User: The target is a DUF3293 domain-containing protein from Pseudomonadota: MALSVIASNLITSYRRTHYQVDAKCNSISLHIDQYSESMAKLLTASKQSCAAILSAYNPHSQLASNEENLAAHEQLRNLLQHRAYPIIESLNIDPTDQWSPEKSLFVPGLDLSTSRSIGQRFNQNAIVWIDNEVIPRLILLR

The starting design is a 67-residue minibinder: QKKKPLSKEEMAALEKILDELQEYFDELIENASPKDQDELERLRSRYIRFLYKNYPDFNESRELLYQ

Predicted complex (target, then binder):
Amino acid sequence: MALSVIASNLITSYRRTHYQVDAKCNSISLHIDQYSESMAKLLTASKQSCAAILSAYNPHSQLASNEENLAAHEQLRNLLQHRAYPIIESLNIDPTDQWSPEKSLFVPGLDLSTSRSIGQRFNQNAIVWIDNEVIPRLILLR
Amino acid sequence: QKKKPLSKEEMAALEKILDELQEYFDELIENASPKDQDELERLRSRYIRFLYKNYPDFNESRELLYQ
């Protein structure tokens, strides 16, 4: 692991998080470094070989008000829609309940470089990027 | 795909293999040049996917854990 300014307990929490993508017919739950056959089928049907899960909640993992988080989430949605990226609603759930659920957006086809840039713009410590082997990777931005 | 139940011992062995795979590649990637890191990340994901695809009961068990 490269050195990071992000606290190790936060990295641990990101790795245990369930990233639930609300696909049209069903919900798909993703976990870092775990293959999902359901996600593989979704990406194949969309003719995409990668994807991102992006959040604007709690910048730098500092608790923000519900109103601030929802406003940031809408800013993220508007940015993605303005750039004509497809989006699917998703929810980041901490199974230990140390963090409240965070709204996020699943973006099929978004490359790693663009995904990093958007996550940094929204002051996120990390993003999730799903590579061509359909393995969700935790990408540290700091 | 047809399922074959894995024993508790087989599940534990697969979890250990996955952990060792992750640790091995994470150390290699940390110590690699930026040029080599991309290829090592691709190999890492390929081996992880191979593990899950060759043991469907292991993959299904872990997916249920995270539903």

Where do they meet?

Advisor: The site consists mostly of target loops, including H31, D33, Q34, Y35, D131, E133 and I135, with strand residues such as H18 and R137. The binder's second helix makes most of the contacts. All structures and binding outcomes here are computed, not measured.

User: The first step changes the binder's third helix: E to K at position 63, L to E at 65 and Y to W at 66. What happens?

Advisor: E63 hydrogen-bonds to the backbone of target E37, L65 has no lasting contact, and Y66 rests on target H18, H31 and Q34, with a backbone hydrogen bond to S29. Predicted affinity decreases. K63 and E65 hold no contact, and W66 only grazes those three residues, so the larger ring may fit poorly. The starting design remains the best design so far.

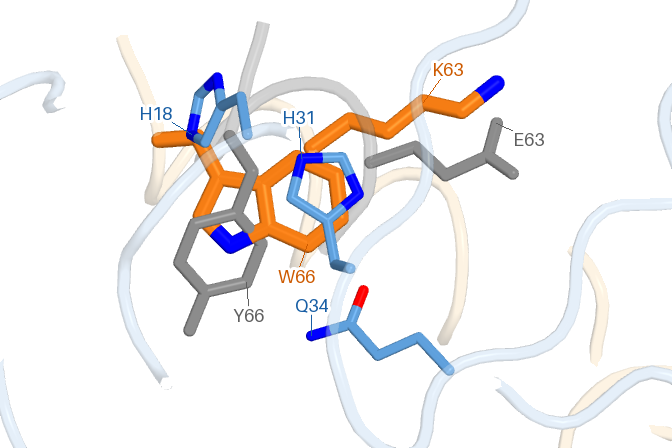
Y to W at 66 and E to K at 63 near target H18, H31 and Q34, with old side chains gray, new ones orange and target residues blue. In every panel, a dashed line is a polar contact in that particular model; some don't hold up in repeat predictions, and the text doesn't count them.

User: What about R to V at position 49 and L to Q at 65?

Advisor: R49, in helix 2, lies against target Y35 and forms a salt bridge with E133, while L65 has no steady partner. Predicted affinity decreases sharply, and no reliable pose emerges. Short, uncharged valine probably cannot replace arginine's reach and charge.

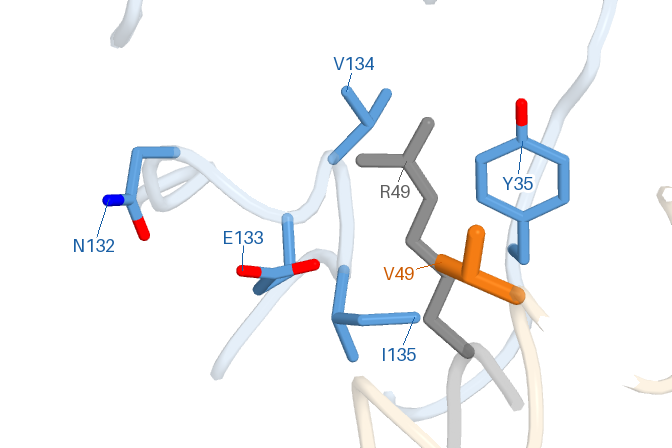
R to V at 49, with target Y35, E133 and I135.

User: And S to A at position 45 with E to D at 63?

Advisor: S45, in helix 2, hydrogen-bonds to target D131 and nestles against E133 and I135; E63 reaches the target's E37 backbone. The result is a large decrease in predicted affinity, with the binder's placement uncertain. Losing the hydroxyl or shortening the acid could each cost a hydrogen bond.

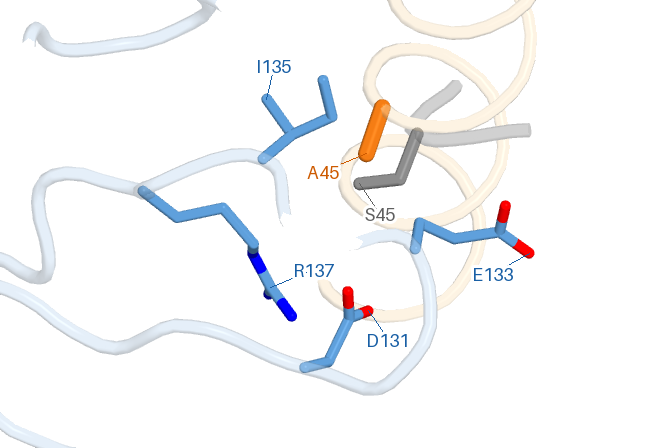
S to A at 45, with target D131, E133 and I135.

User: How about E to Y at position 41, R to H at 44 and R to M at 49?

Advisor: These helix 2 residues form salt bridges with target R137, D33 and E133, respectively. Predicted affinity decreases greatly. In a shifted pose, Y41 lies on target R137 and I139, H44 touches D33 and hydrogen-bonds to R137, and M49 still covers Y35 and E133. All three bridges disappear, as does binder R46's to E133. The new contacts, including a bridge from binder D26 to target R15, apparently do not compensate.

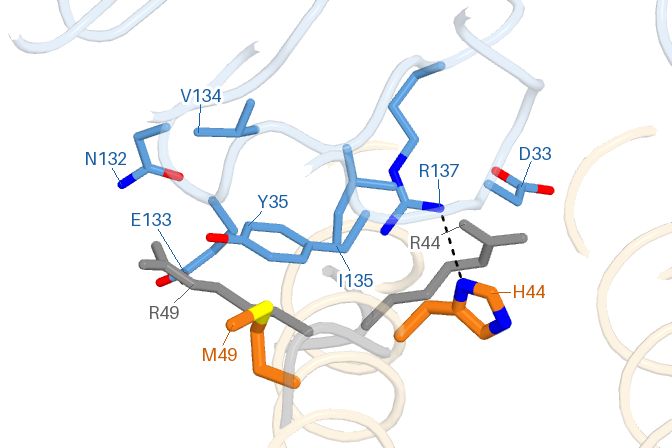
R to M at 49 and R to H at 44, with target D33, Y35, E133 and R137.

User: What do D to E at position 26, N to K at 31 and R to A at 44 do?

Advisor: Binder D26 and N31, in helix 1, make no steady contact. R44 pairs with target D33 but also sits near the like-charged R15. Predicted affinity decreases steeply, leaving no dependable pose. Alanine removes both the attraction and the repulsion, and the attraction may matter more here.

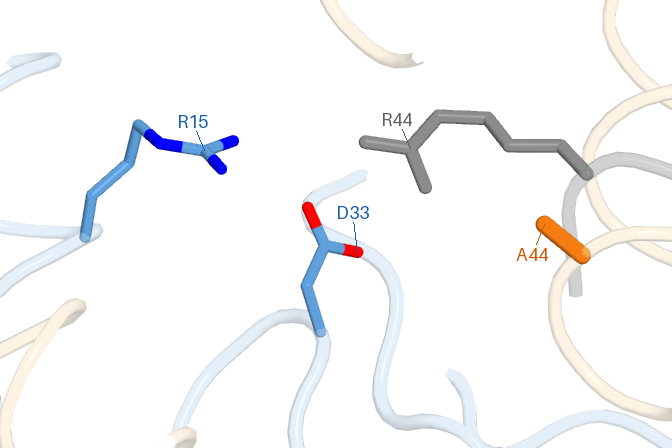
R to A at 44, overlaid on the earlier pose with target R15 and D33.

User: Suppose we take R to N at position 49, Y to S at 52 and R to T at 62?

Advisor: R49 contacts target Y35 and E133, Y52 in helix 2 leans on Q34 and Y35, and R62 in helix 3 brushes Q34. There is a large decrease in predicted affinity, and the binder cannot be placed with confidence. The smaller side chains probably leave target Y35 uncovered.

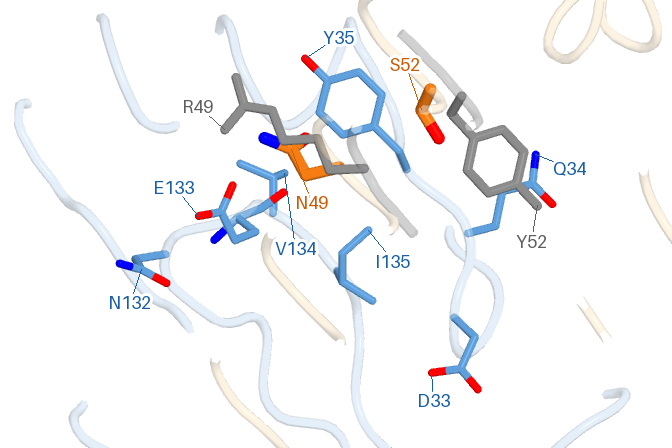
R to N at 49 and Y to S at 52, overlaid on the earlier pose with target Q34, Y35 and E133.

User: What about R to Y at position 42, R to H at 44 and S to T at 45?

Advisor: In helix 2, R42 has no steady partner, R44 bridges to target D33, and S45 bonds to D131. Predicted affinity decreases markedly, with no trustworthy pose. Histidine is mostly uncharged, and threonine's extra methyl may crowd the target loop.

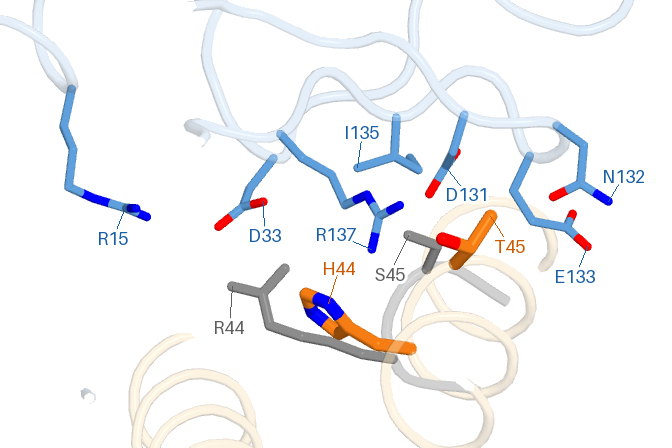
S to T at 45 and R to H at 44, overlaid on the earlier pose with target D33, D131 and E133.

User: And I to A at position 48 with Y to M at 66?

Advisor: I48, in helix 2, fits against target D33 and I135, and Y66 against H18, H31 and Q34. This pair brings a large decrease in predicted affinity and an unresolved pose. Alanine may leave a gap beside the hydrophobic I135, though methionine's share is unknown.

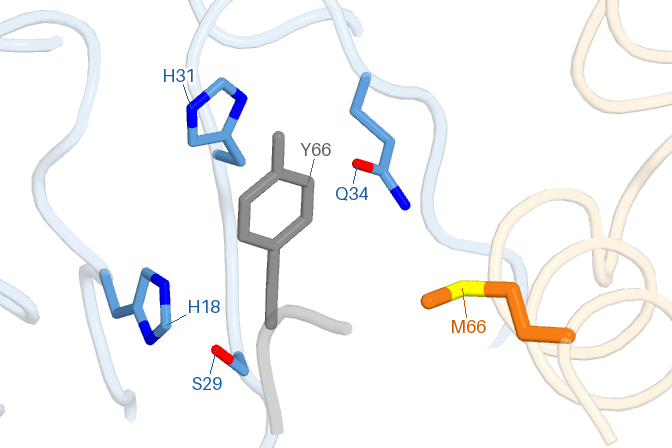
Y to M at 66, overlaid on the earlier pose with target H18, H31 and Q34.

User: What follows from R to A at position 44, S to A at 45 and Y to L at 66?

Advisor: The old residues touch target D33, the D131 loop and the patch around H31, respectively. Predicted affinity decreases heavily, and no convincing pose forms. The alanines remove two polar links, a plausible cause, but leucine's effect cannot be separated.

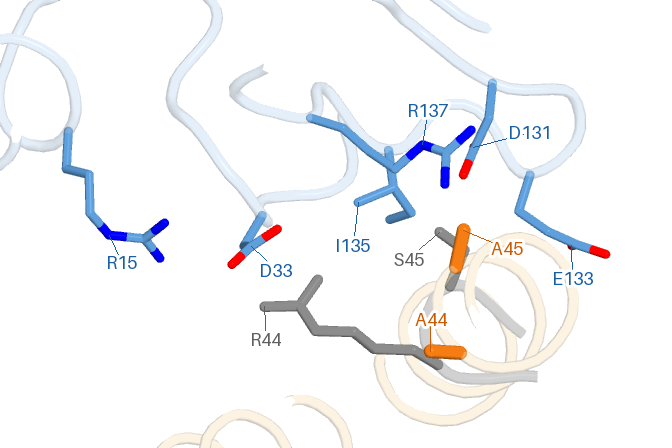
S to A at 45 and R to A at 44, overlaid on the earlier pose with target D33, D131 and E133.

User: How about Q to N at position 22 and E to N at 63?

Advisor: Q22, in helix 1, hydrogen-bonds to target D33, and E63 to the target's E37 backbone. Predicted affinity increases, and this becomes the best design so far. N22 keeps the D33 bond, while N63 bonds to target Q34. The pose shifts: binder D38 meets target L112 and forms a salt bridge with R116, and binder E41 reaches I139. Binder R44 leaves target D33 and R15, and S45 loses its D131 bond. The wider footprint may explain the gain, but neither mutation can be credited alone.

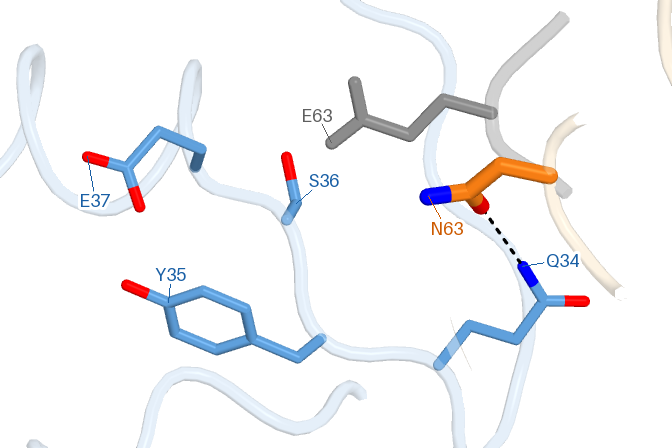
E to N at 63, with target Q34, Y35 and E37.

User: From that design, what about R to K at position 42, R to A at 44 and S to A at 45?

Advisor: R42 now skims target W129 and D131, R44 lies against R137 despite their like charges, and S45 touches E133. Predicted affinity decreases sharply. The binder docks differently, with A44 on target R83, A45 just reaching H82, and K42 lacking a partner. This stretch of helix 2 seems to help set the pose.

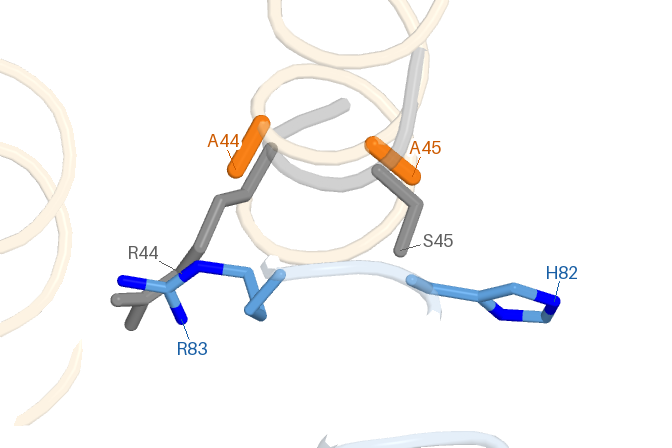
S to A at 45 and R to A at 44 in the new pose, with target H82 and R83.

User: And S to A at position 45 with N to H at 59?

Advisor: S45 sits against target E133. N59, in helix 3, touches target Y35 and hydrogen-bonds to its backbone. A steep decrease in predicted affinity follows, without a reliable pose. Histidine may not reproduce the amide's bonding geometry, or the serine hydroxyl may still matter.

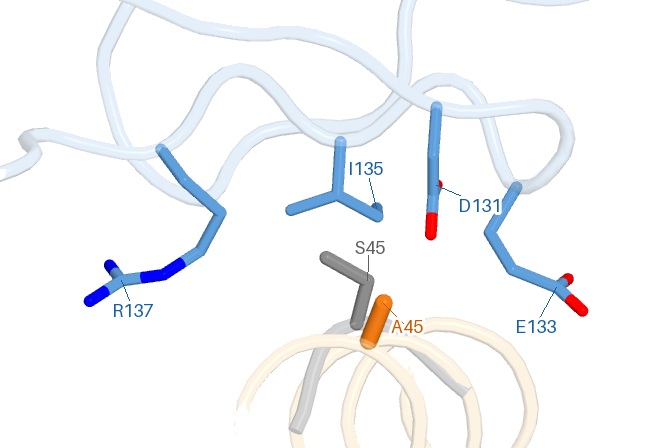
S to A at 45, overlaid on the earlier pose with target D131, E133 and I135.

User: What about E to G at position 30 and R to W at 44?

Advisor: E30, in helix 1, touches target A2, and R44 touches R137. Predicted affinity decreases greatly, and the pose is uncertain. Glycine can loosen a helix, and tryptophan may be too bulky here.

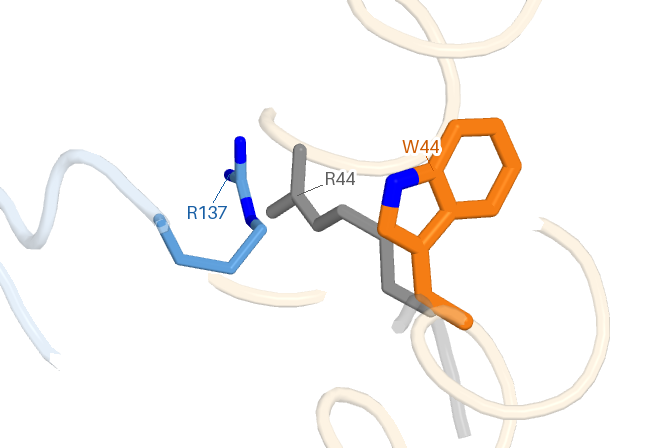
R to W at 44, overlaid on the earlier pose with target R137.

User: Suppose S to A at position 45 and N to H at 59 come with N to E at 63?

Advisor: The old residues contact target E133, Y35 and Q34, respectively. The decrease in predicted affinity is large, again with no dependable pose. The first two mutations do this without the third, so little can be inferred about E63.

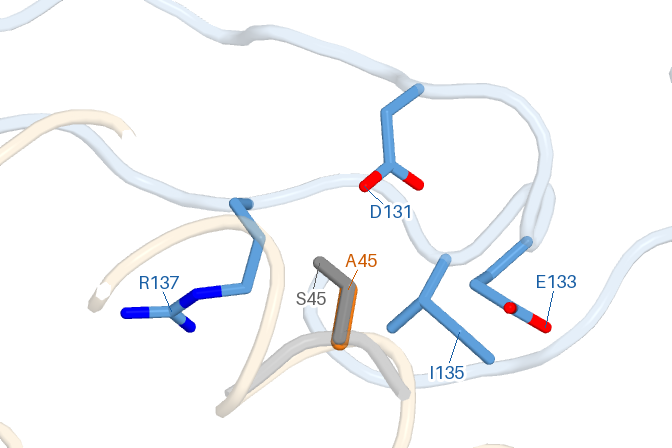
S to A at 45, overlaid on the earlier pose with target E133, I135 and R137.

User: How about S to R at position 45 and N to T at 63?

Advisor: S45 rests on target E133, and N63 bonds to Q34. Predicted affinity decreases steeply, and the binder finds no clear placement. Arginine's charge should suit this acidic loop, so its size may be the obstacle, though threonine could contribute.

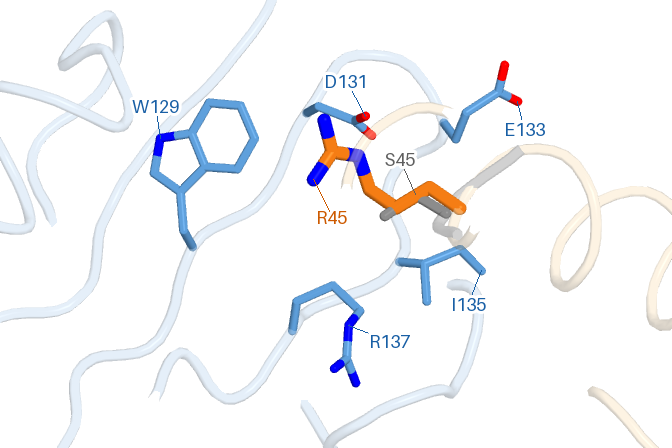
S to R at 45, overlaid on the earlier pose with target W129, D131 and E133.

User: What do L to I at position 21, N to E at 63 and Y to L at 66 do?

Advisor: L21, in helix 1, has no steady target contact. N63 and Y66 both hydrogen-bond to target Q34, and Y66 also covers H18 and H31. Predicted affinity increases, making this the best design so far. I21 still has no partner and E63 only grazes Q34. L66 fits against target H31 and Q34, with a backbone hydrogen bond to H18. Binder N59 gains hydrogen bonds to Q34, while R62 stops packing against it. Smaller leucine may let helix 3 settle better, but no variant isolates it.

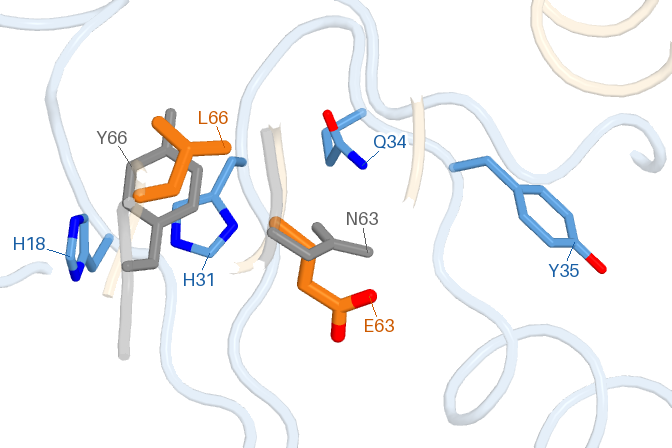
Y to L at 66 and N to E at 63, with target H18, H31 and Q34.

User: From there, what about Q to A at position 37, R to K at 42 and N to H at 59?

Advisor: Binder Q37, in helix 2, brushes target R116, R42 lies on W129, and N59 bonds to Q34. Predicted affinity decreases sharply, with no trustworthy pose. Every variant carrying H59 fares badly, suggesting that asparagine matters, although it never changes alone.

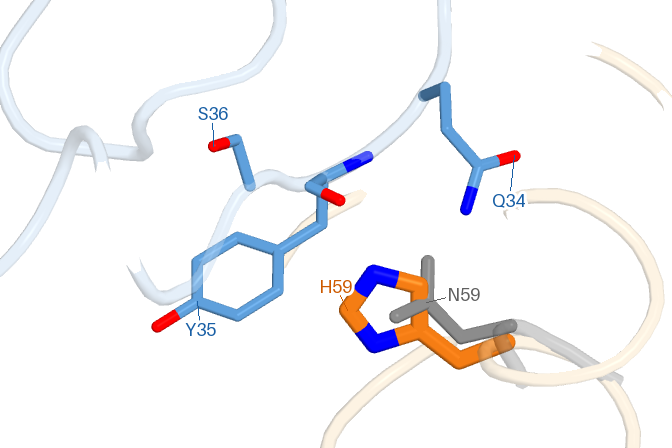
N to H at 59, overlaid on the earlier pose with target Q34, Y35 and S36.

User: Which design is best overall?

Advisor: The one from step 16: QKKKPLSKEEMAALEKILDEINEYFDELIENASPKDQDELERLRSRYIRFLYKNYPDFNESRELLLQ

It carries L to I at position 21, Q to N at 22 and Y to L at 66, with position 63 back to E. Its predicted affinity is far above that of the starting design, and its modelled interface is confident.

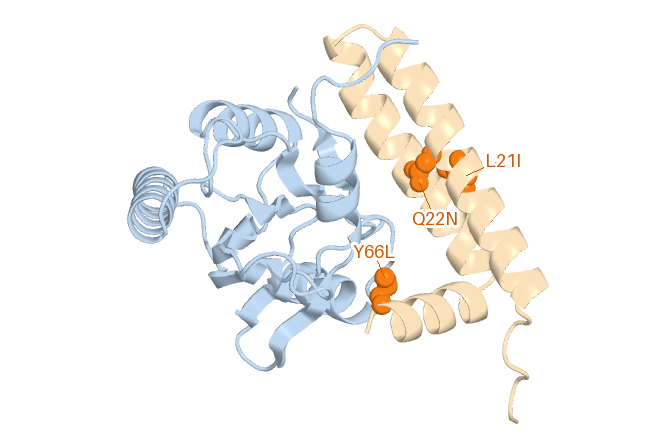
The whole final complex, with the target pale blue, the binder pale orange and side chains that differ from the start as orange spheres.

User: So what does this target want from a binder?

Advisor: The predictions favor a second helix with acids at 38 and 41 facing target R116 and R137, a small serine at 45 beside E133, and a hydrophobic isoleucine at 48 on I135. They favor long arginine at 49 and aromatic tyrosine at 52 over target Y35, with arginines at 42, 44 and 46 against W129, R137 and E133. Outside that helix, the best design offers an amide at 22 to target D33, hydrogen-bonding N59 and R62 to Q34, and leucine at 66 to H31.

Every variant that replaces binder R44, S45, I48, R49, Y52 or N59 shows a large decrease in predicted affinity, so those changes look best avoided. Since mutations always come in groups, each preference for a single position remains an inference.